# Minibinder edits against 5-formyltetrahydrofolate cyclo-ligase

The target is 5-formyltetrahydrofolate cyclo-ligase, an enzyme of folate metabolism, from Coriobacteriales. The site spans helices, loops and a strand, mixing hydrophobic and polar side chains.

Target sequence: MASSYGTDADKSALRAGYLAARQQIPAPFKARMDRSIDETLLDFPLFAEAPLVLSYISYGNEVDTHGIIQGVLESGRRVGVPLVDSATREMAFYEIESLNQVSPGFKGILEPDPDECRLLSMDDFFGSVCLVPGLVFDAQGHRIGYGGGCYDRFLWHYPGDKIALARTMQISSNPLPVESFDVPVDFIVTEGSVWACR

Starting minibinder, 87 residues: MSEKERILKILDEIEDILFVIWQLYLFYRHEGPDDFDLDDFEAGKIPNFPNYIPSDDPEDRELDRRFLAVMQEPLRILEELRRRVRQ

Predicted structure:
Amino acid sequence: MASSYGTDADKSALRAGYLAARQQIPAPFKARMDRSIDETLLDFPLFAEAPLVLSYISYGNEVDTHGIIQGVLESGRRVGVPLVDSATREMAFYEIESLNQVSPGFKGILEPDPDECRLLSMDDFFGSVCLVPGLVFDAQGHRIGYGGGCYDRFLWHYPGDKIALARTMQISSNPLPVESFDVPVDFIVTEGSVWACR
Amino acid sequence: MSEKERILKILDEIEDILFVIWQLYLFYRHEGPDDFDLDDFEAGKIPNFPNYIPSDDPEDRELDRRFLAVMQEPLRILEELRRRVRQ
Repeated sequence: MASSYGTDADKSALRAGYLAARQQIPAPFKARMDRSIDETLLDFPLFAEAPLVLSYISYGNEVDTHGIIQGVLESGRRVGVPLVDSATREMAFYEIESLNQVSPGFKGILEPDPDECRLLSMDDFFGSVCLVPGLVFDAQGHRIGYGGGCYDRFLWHYPGDKIALARTMQISSNPLPVESFDVPVDFIVTEGSVWACR
Repeated sequence: MSEKERILKILDEIEDILFVIWQLYLFYRHEGPDDFDLDDFEAGKIPNFPNYIPSDDPEDRELDRRFLAVMQEPLRILEELRRRVRQ
């Protein structure tokens, strides 16, 4: 339901609501839903065949990516993980060969060491997929994230396919408020289905 | 199948029932579109999704809290039983 107030107020209310709802998921149900999402993703050919997977490293109650990352590495494929500059909010992806190459950084979020890991560039991204986090998504692939805009800035020029990982309860039947600089995802993977956002 | 394996399977089935009940509760609270079409969904057409839309209404938030609290104890008991069976 859209607010009569401006777009920023609408997004803030949605963030607060969906964040609170996510914090209340019983742990066994979180694990069950995230395992089902993982299984659905593994059967999705676009993901399964991508030679490079860009993935966030899940924190807190985000859809879990640790097993996904480990599975991609074990299959012999490449993984990139993000590092966000705390001052500029610019996001860059660094290649890892093991989850042992990440450690707690700003606010305890696991991140790669930029001096030890290879910085990925546009030449690396062709043919890749990017797993995109968010609090809520709609059928057109719009999303509400945590408010920093880091993914929108990165995805603006990203040439690969954008795949959201979402629990079904994170899908809004109502269109989300959208601004001109917001970048939608291409697909949404849930517990039981893959949605093309066209 | 061993007796331990049989017991663990039953505990998993009970948790599956609890999960379905929780999903039905979310659907009950959810304002979904009247025109949802499962065939369109499975074909990759993008219908309106079923969803849970968080509410600011205090009565709705209290109902959610009470329902989740009711679900927590059976889930805790299932995990304790699994732990005891696996010992």

Every complex here is a computed model, and every binding outcome is a prediction rather than a measurement. Each candidate edits the binder and is compared with the working design, the best so far.

## Leu68Val/Gln72Tyr/Leu75Tyr

Q: On binder helix 4, Leu68 contacts target Gln24 and Pro26, Leu75 covers target Pro26, Pro28 and Phe29, and Gln72 lacks a steady partner. How do a valine and two tyrosines fare?

A: Predicted binding is greatly reduced, and placement becomes uncertain. Altering the leucines may spoil their fit against the target's prolines.

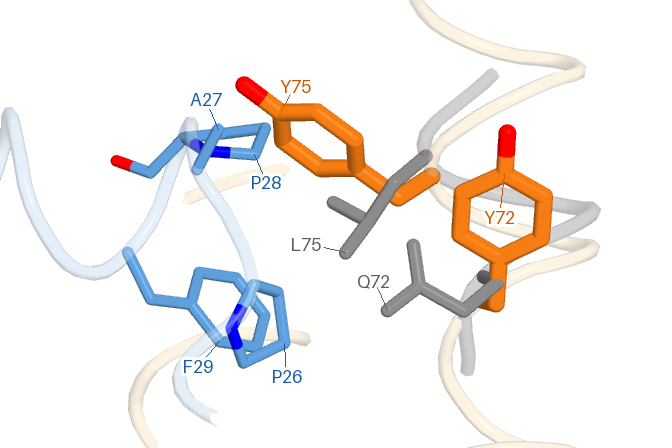
Leu75Tyr and Gln72Tyr overlaid on the earlier pose, with old side chains gray, new ones orange, and target Pro26 through Phe29 blue. These views use one predicted model apiece and draw its polar contacts as dashes; the description keeps to bonds found in a majority of the models.

## Phe41Ile/Asn51Thr/Leu75Phe

Q: Binder Asn51, on helix 3, hydrogen-bonds to target Ser173, while Phe41, on helix 2, has no lasting contact. What if both change along with Leu75?

A: Predicted affinity decreases sharply, without a reliable pose. A lost hydrogen bond or crowding at position 75 could be responsible.

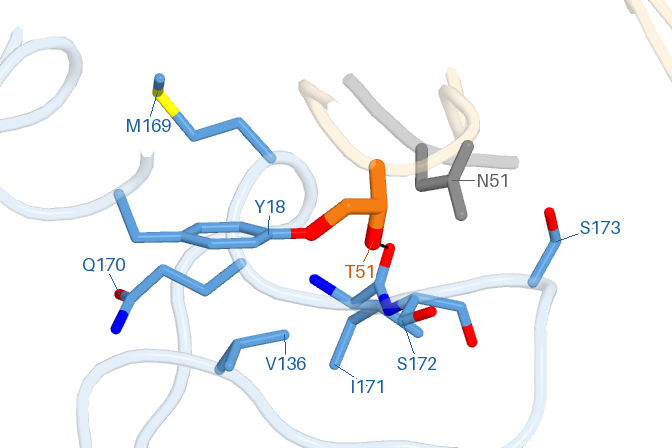
Asn51Thr near target Tyr18, Ser172 and Ser173.

## Pro50Leu

Q: Binder Pro50, on helix 3, grazes target Thr168 and Ile171. What does leucine do?

A: Predicted binding is about unchanged. Leu50 finds no steady partner, and the pose shifts. Binder Glu15 gains a salt bridge to target Arg32, perhaps offsetting lost hydrogen bonds to target Tyr18 and Ser173.

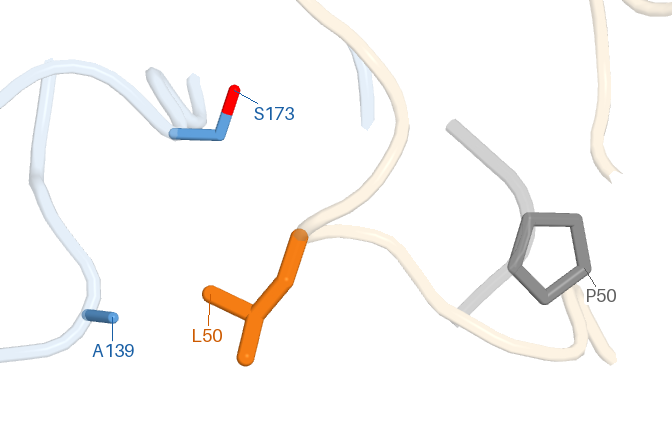
Pro50Leu near target Ala139 and Ser173, with the old binder overlaid on the new pose.

## Met71Trp

Q: Binder Met71, on helix 4, rests against target Phe29. How does tryptophan compare?

A: It is predicted to bind more weakly, with no clear placement. The rigid double ring may be too bulky here.

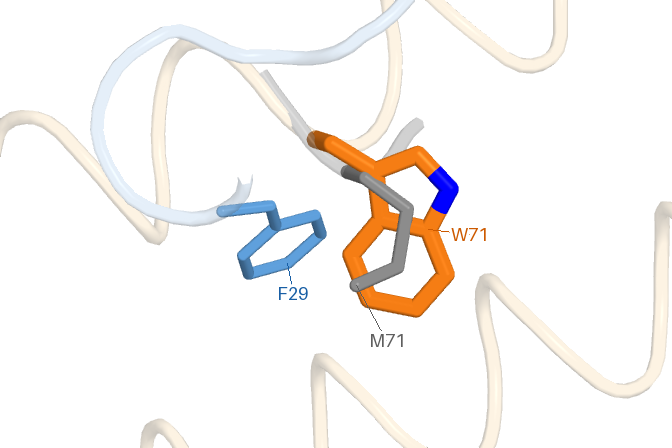
Met71Trp beside target Phe29.

## Glu15Tyr/Ile53Val

Q: Binder Glu15, on helix 1, brushes target Pro28 and Phe29, and Ile53, on helix 3, brushes target Tyr18 and Asn174. What follows from editing both?

A: The calculation disfavors the pair and leaves the pose uncertain. Such faint original contacts do not explain why.

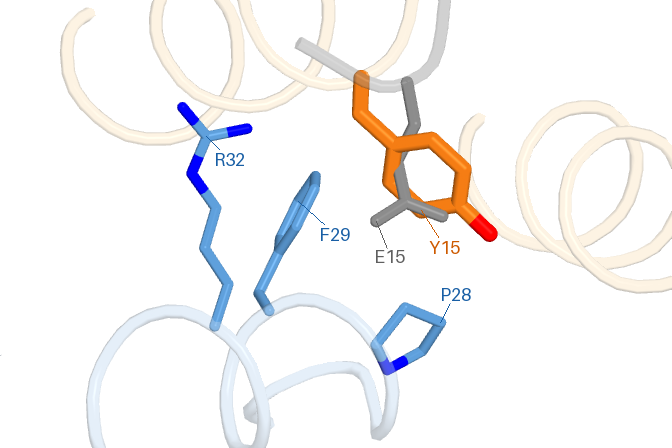
Glu15Tyr near target Pro28, Phe29 and Arg32.

## Gly32Gln/Pro50Phe

Q: Binder Gly32 sits in a loop without steady target contact, and Pro50 touches only lightly. Do larger residues matter?

A: Predicted affinity stays about level. Phe50 merely skims target Thr168 and Met169, probably burying little surface.

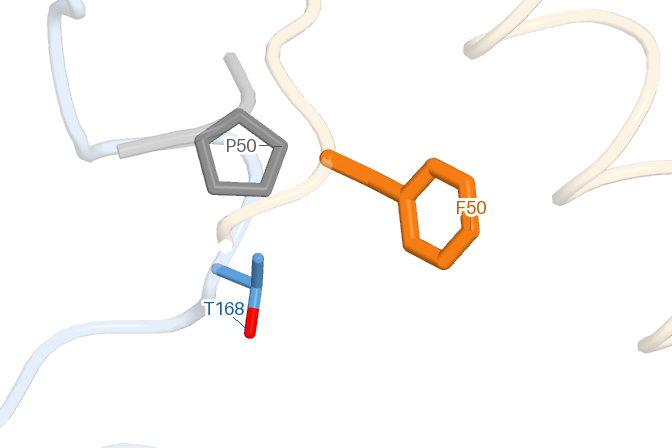
Pro50Phe beside target Thr168.

## Trp22Leu

Q: Binder Trp22, on helix 1, lies against target Ile25, Pro26, Phe29, Met33 and Met169. What happens with leucine?

A: Predicted binding is greatly reduced, and no dependable pose emerges. Leucine is hydrophobic but probably too small to span this patch.

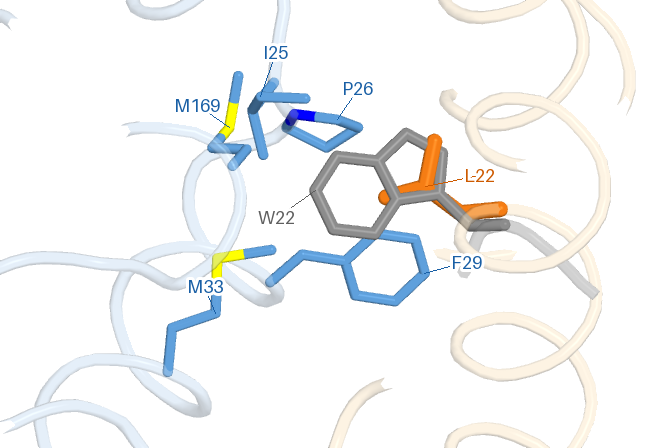
Trp22Leu among target Ile25, Phe29, Met33 and Met169.

## Leu26Lys/Phe41Asp/Leu68Arg

Q: Binder Leu26, on helix 1, meets target Met169, Leu68 meets target Gln24 and Pro26, and Phe41 has no regular partner. What if all become charged?

A: The candidate is strongly disfavored by the calculation and cannot be placed reliably. Burying charges on nonpolar surface is a likely cost. The starting sequence remains the working design.

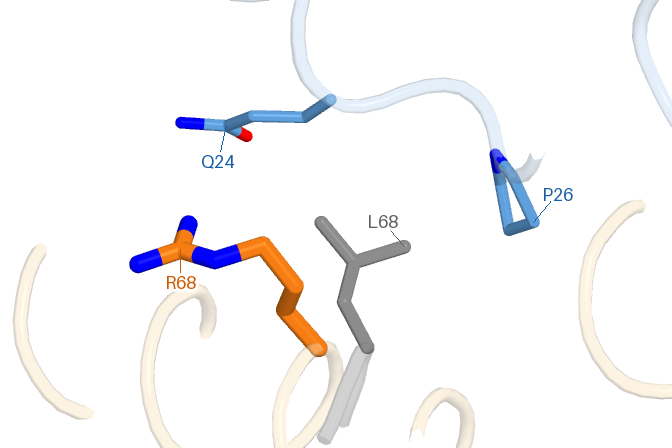
Leu68Arg beside target Gln24 and Pro26.

## Pro50Asp/Pro54Leu

Q: On binder helix 3, Pro50 grazes target Thr168 and Ile171, and Pro54 sits against target Gly17 and Tyr18. How does replacing both prolines turn out?

A: Predicted affinity increases, and this becomes the working design. In a shifted pose, Asp50 hydrogen-bonds to target Tyr18 and Ser172, while Leu54 brushes target Ala13 and Leu14. The new bonds may outweigh those lost by binder Asn51 and Tyr52, though neither edit is tested alone.

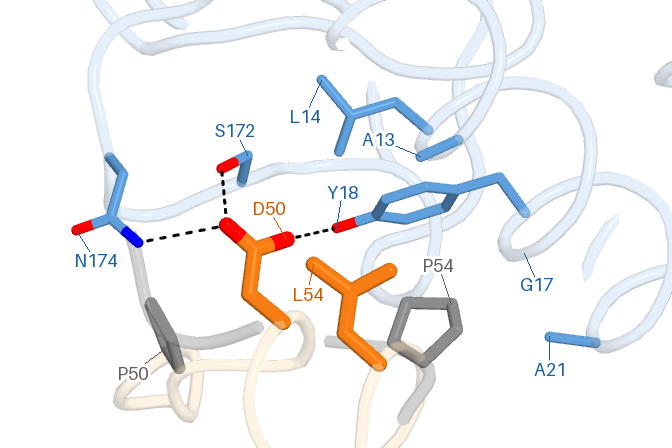
Pro50Asp and Pro54Leu near target Leu14, Tyr18 and Ser172.

## Phe19Glu/Trp22Ala/Asp50Gln

Q: Binder Phe19, on helix 1, contacts target Phe29, Arg32 and Met33. What if it changes together with neighboring Trp22 and hydrogen-bonding Asp50?

A: The candidate is predicted to bind far more weakly, with no trustworthy pose. Removing two aromatic side chains probably strips away central packing, obscuring any effect of Gln50.

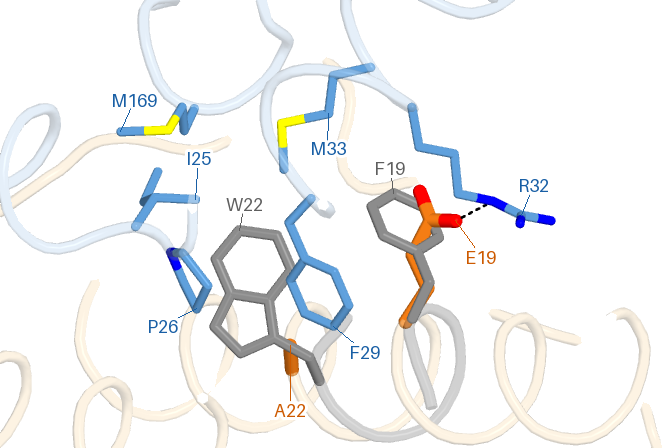
Phe19Glu and Trp22Ala near target Phe29, Arg32, Met33 and Met169.

## Phe19Arg/Leu26Ile

Q: Binder Phe19 lies against target Phe29, Arg32 and Met33, and Leu26 against target Met169. How do arginine and isoleucine compare?

A: Predicted affinity decreases steeply, leaving the pose unresolved. Arg19 may both sacrifice aromatic packing and repel target Arg32.

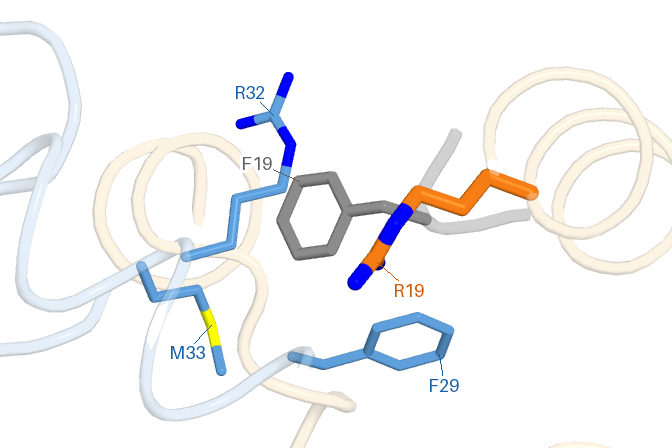
Phe19Arg overlaid on the earlier pose, near target Phe29, Arg32 and Met33.

## Phe49Tyr

Q: Binder Phe49, on helix 3, contacts target Met169 in the working design. What does adding a hydroxyl do?

A: Predicted binding is improved, and the edit is carried forward. Tyr49 reaches target Thr168 as well as Met169. A ring with a polar tip plausibly suits this partly polar surface.

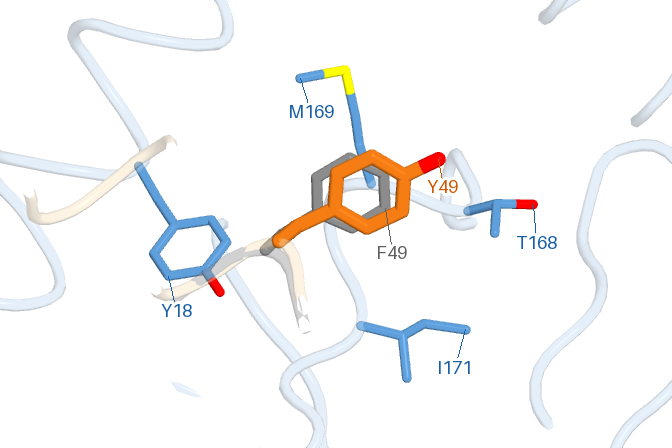
Phe49Tyr near target Tyr18, Thr168, Met169 and Ile171.

## Trp22Ile

Q: Binder Trp22 now covers target Ile25, Phe29, Met33 and Met169. What is the effect of isoleucine?

A: The calculation strongly disfavors it and finds no convincing placement. Like leucine, isoleucine probably cannot replace tryptophan's broad, flat surface.

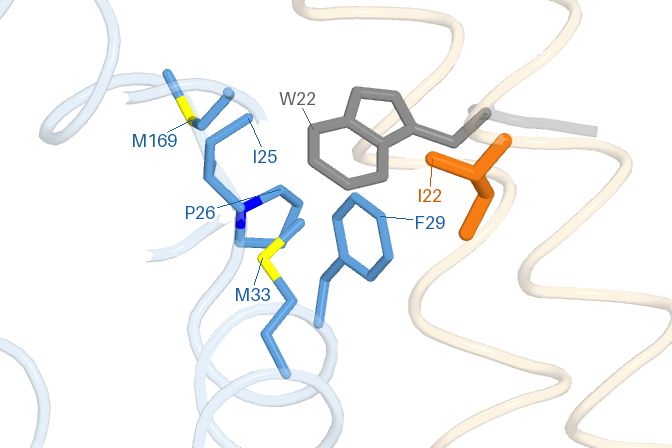
Trp22Ile among target Ile25, Phe29, Met33 and Met169.

## His30Ala/Met71Ile/Gln72Asn

Q: Binder Met71 leans on target Phe29, while His30, on helix 1, and Gln72 make no sustained contact. What comes of changing all three?

A: The candidate is predicted to bind much more tightly and becomes the working design. Ile71 stays against target Phe29, Asn72 just reaches target Pro26, and Ala30 has no steady partner. Compact isoleucine may fit better, or alanine may stabilize its helix, but the contacts do not explain so large a gain.

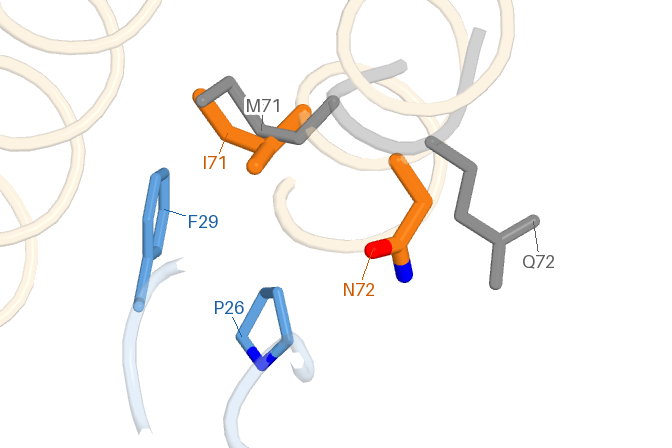
Met71Ile and Gln72Asn beside target Pro26 and Phe29.

## Phe27Tyr/Ile53Val

Q: Binder Ile53 now rests on target Gly17, Tyr18 and Ala21, while Phe27, on helix 1, lacks steady contact. How do two conservative edits fare?

A: Predicted binding is essentially unchanged, and neither is kept. Val53 holds the same contacts, suggesting that one methyl group matters little here.

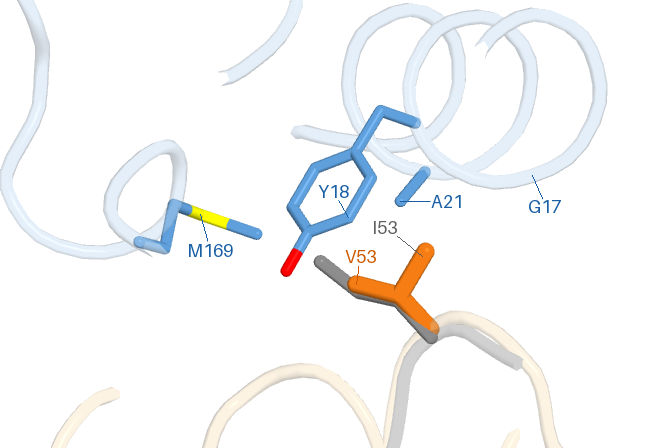
Ile53Val near target Gly17, Tyr18 and Ala21.

## Tyr49Arg/Ile53Lys/Leu75Phe

Q: Binder Tyr49 contacts target Thr168 and Met169, Ile53 the patch around target Tyr18, and Leu75 target Pro26, Pro28 and Phe29. What do two positive charges and a ring bring?

A: Predicted binding is greatly reduced. In a different pose, Arg49 meets target Trp195 and hydrogen-bonds to the backbone of target Ala196. Lys53 only skims target Ser173, and Phe75 misses target Phe29. The charges may be poorly suited to the original packing sites.

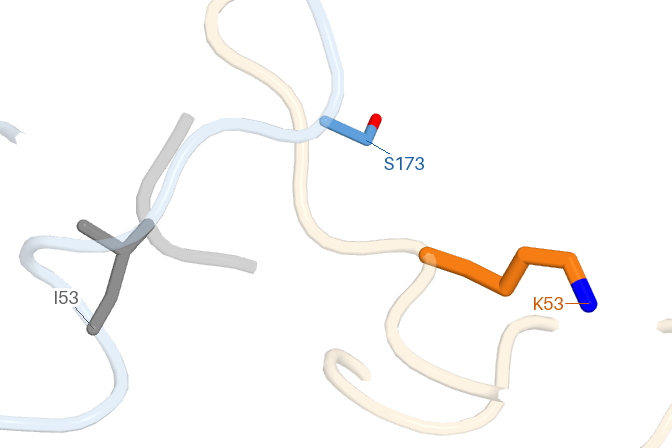
Ile53Lys near target Ser173, with the old binder overlaid on the new pose.

## Phe19Trp/Tyr49Ile

Q: Binder Phe19 touches target Phe29, Arg32 and Met33, and Tyr49 touches target Thr168 and Met169. What if the first grows and the second shrinks?

A: Predicted affinity is about the same, so the working design stands. Trp19 keeps the same partners, while Ile49 retains only target Met169, and binder Asp16, Leu18 and Leu26 lose packing. The larger ring may compensate for these losses.

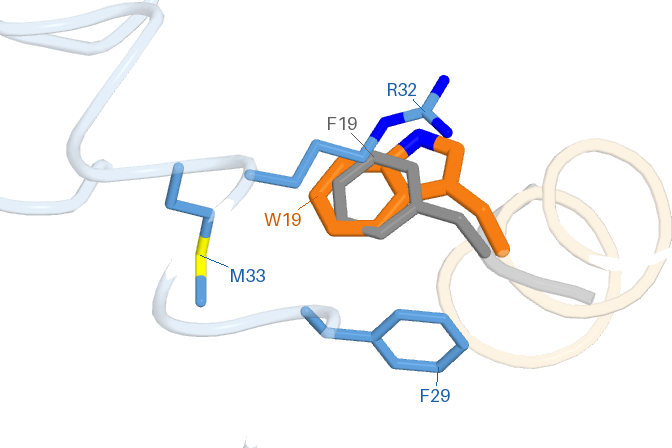
Phe19Trp beside target Phe29, Arg32 and Met33.

## The resulting design and what the target wants

The best design carries His30Ala/Phe49Tyr/Pro50Asp/Pro54Leu/Met71Ile/Gln72Asn. It has a confidently modeled interface and is predicted to bind far more tightly than the start.

Final sequence: MSEKERILKILDEIEDILFVIWQLYLFYRAEGPDDFDLDDFEAGKIPNYDNYILSDDPEDRELDRRFLAVINEPLRILEELRRRVRQ

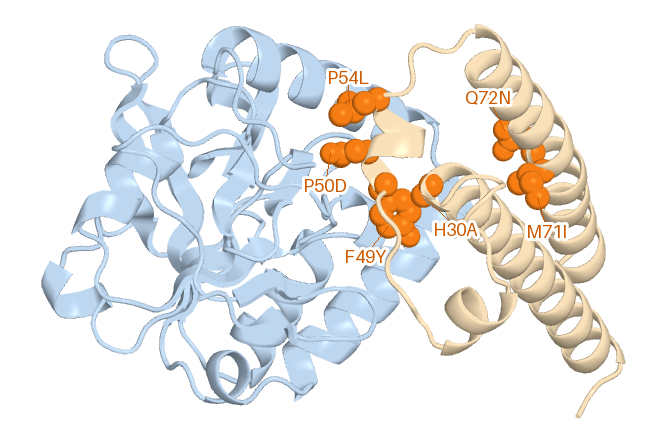
The final complex, with the target pale blue, the binder pale orange and side chains that differ from the start as orange spheres.

The predictions favor broad hydrophobic coverage of target Phe29, Met33 and Met169. Binder Trp22 has the clearest support, alongside an aromatic residue at 19 and leucines at 18 and 26. Binder Asp16 adds a salt bridge to target Arg32. On binder helix 4, aliphatic Leu68, Ile71 and Leu75 suit the surface around target Pro26 and Phe29.

On binder helix 3, the calculations favor Tyr49, a branched hydrophobic residue at 53, and Asp50 paired with Leu54. In the final model, Asp50 hydrogen-bonds to target Tyr18, Ser172 and Asn174, and Leu54 rests on target Leu14.

The predictions disfavor shrinking binder Trp22 or placing tryptophan at 71. Judging from combined edits only, they also argue against rings at 75 and charges at packing positions 19, 26, 49, 53 and 68.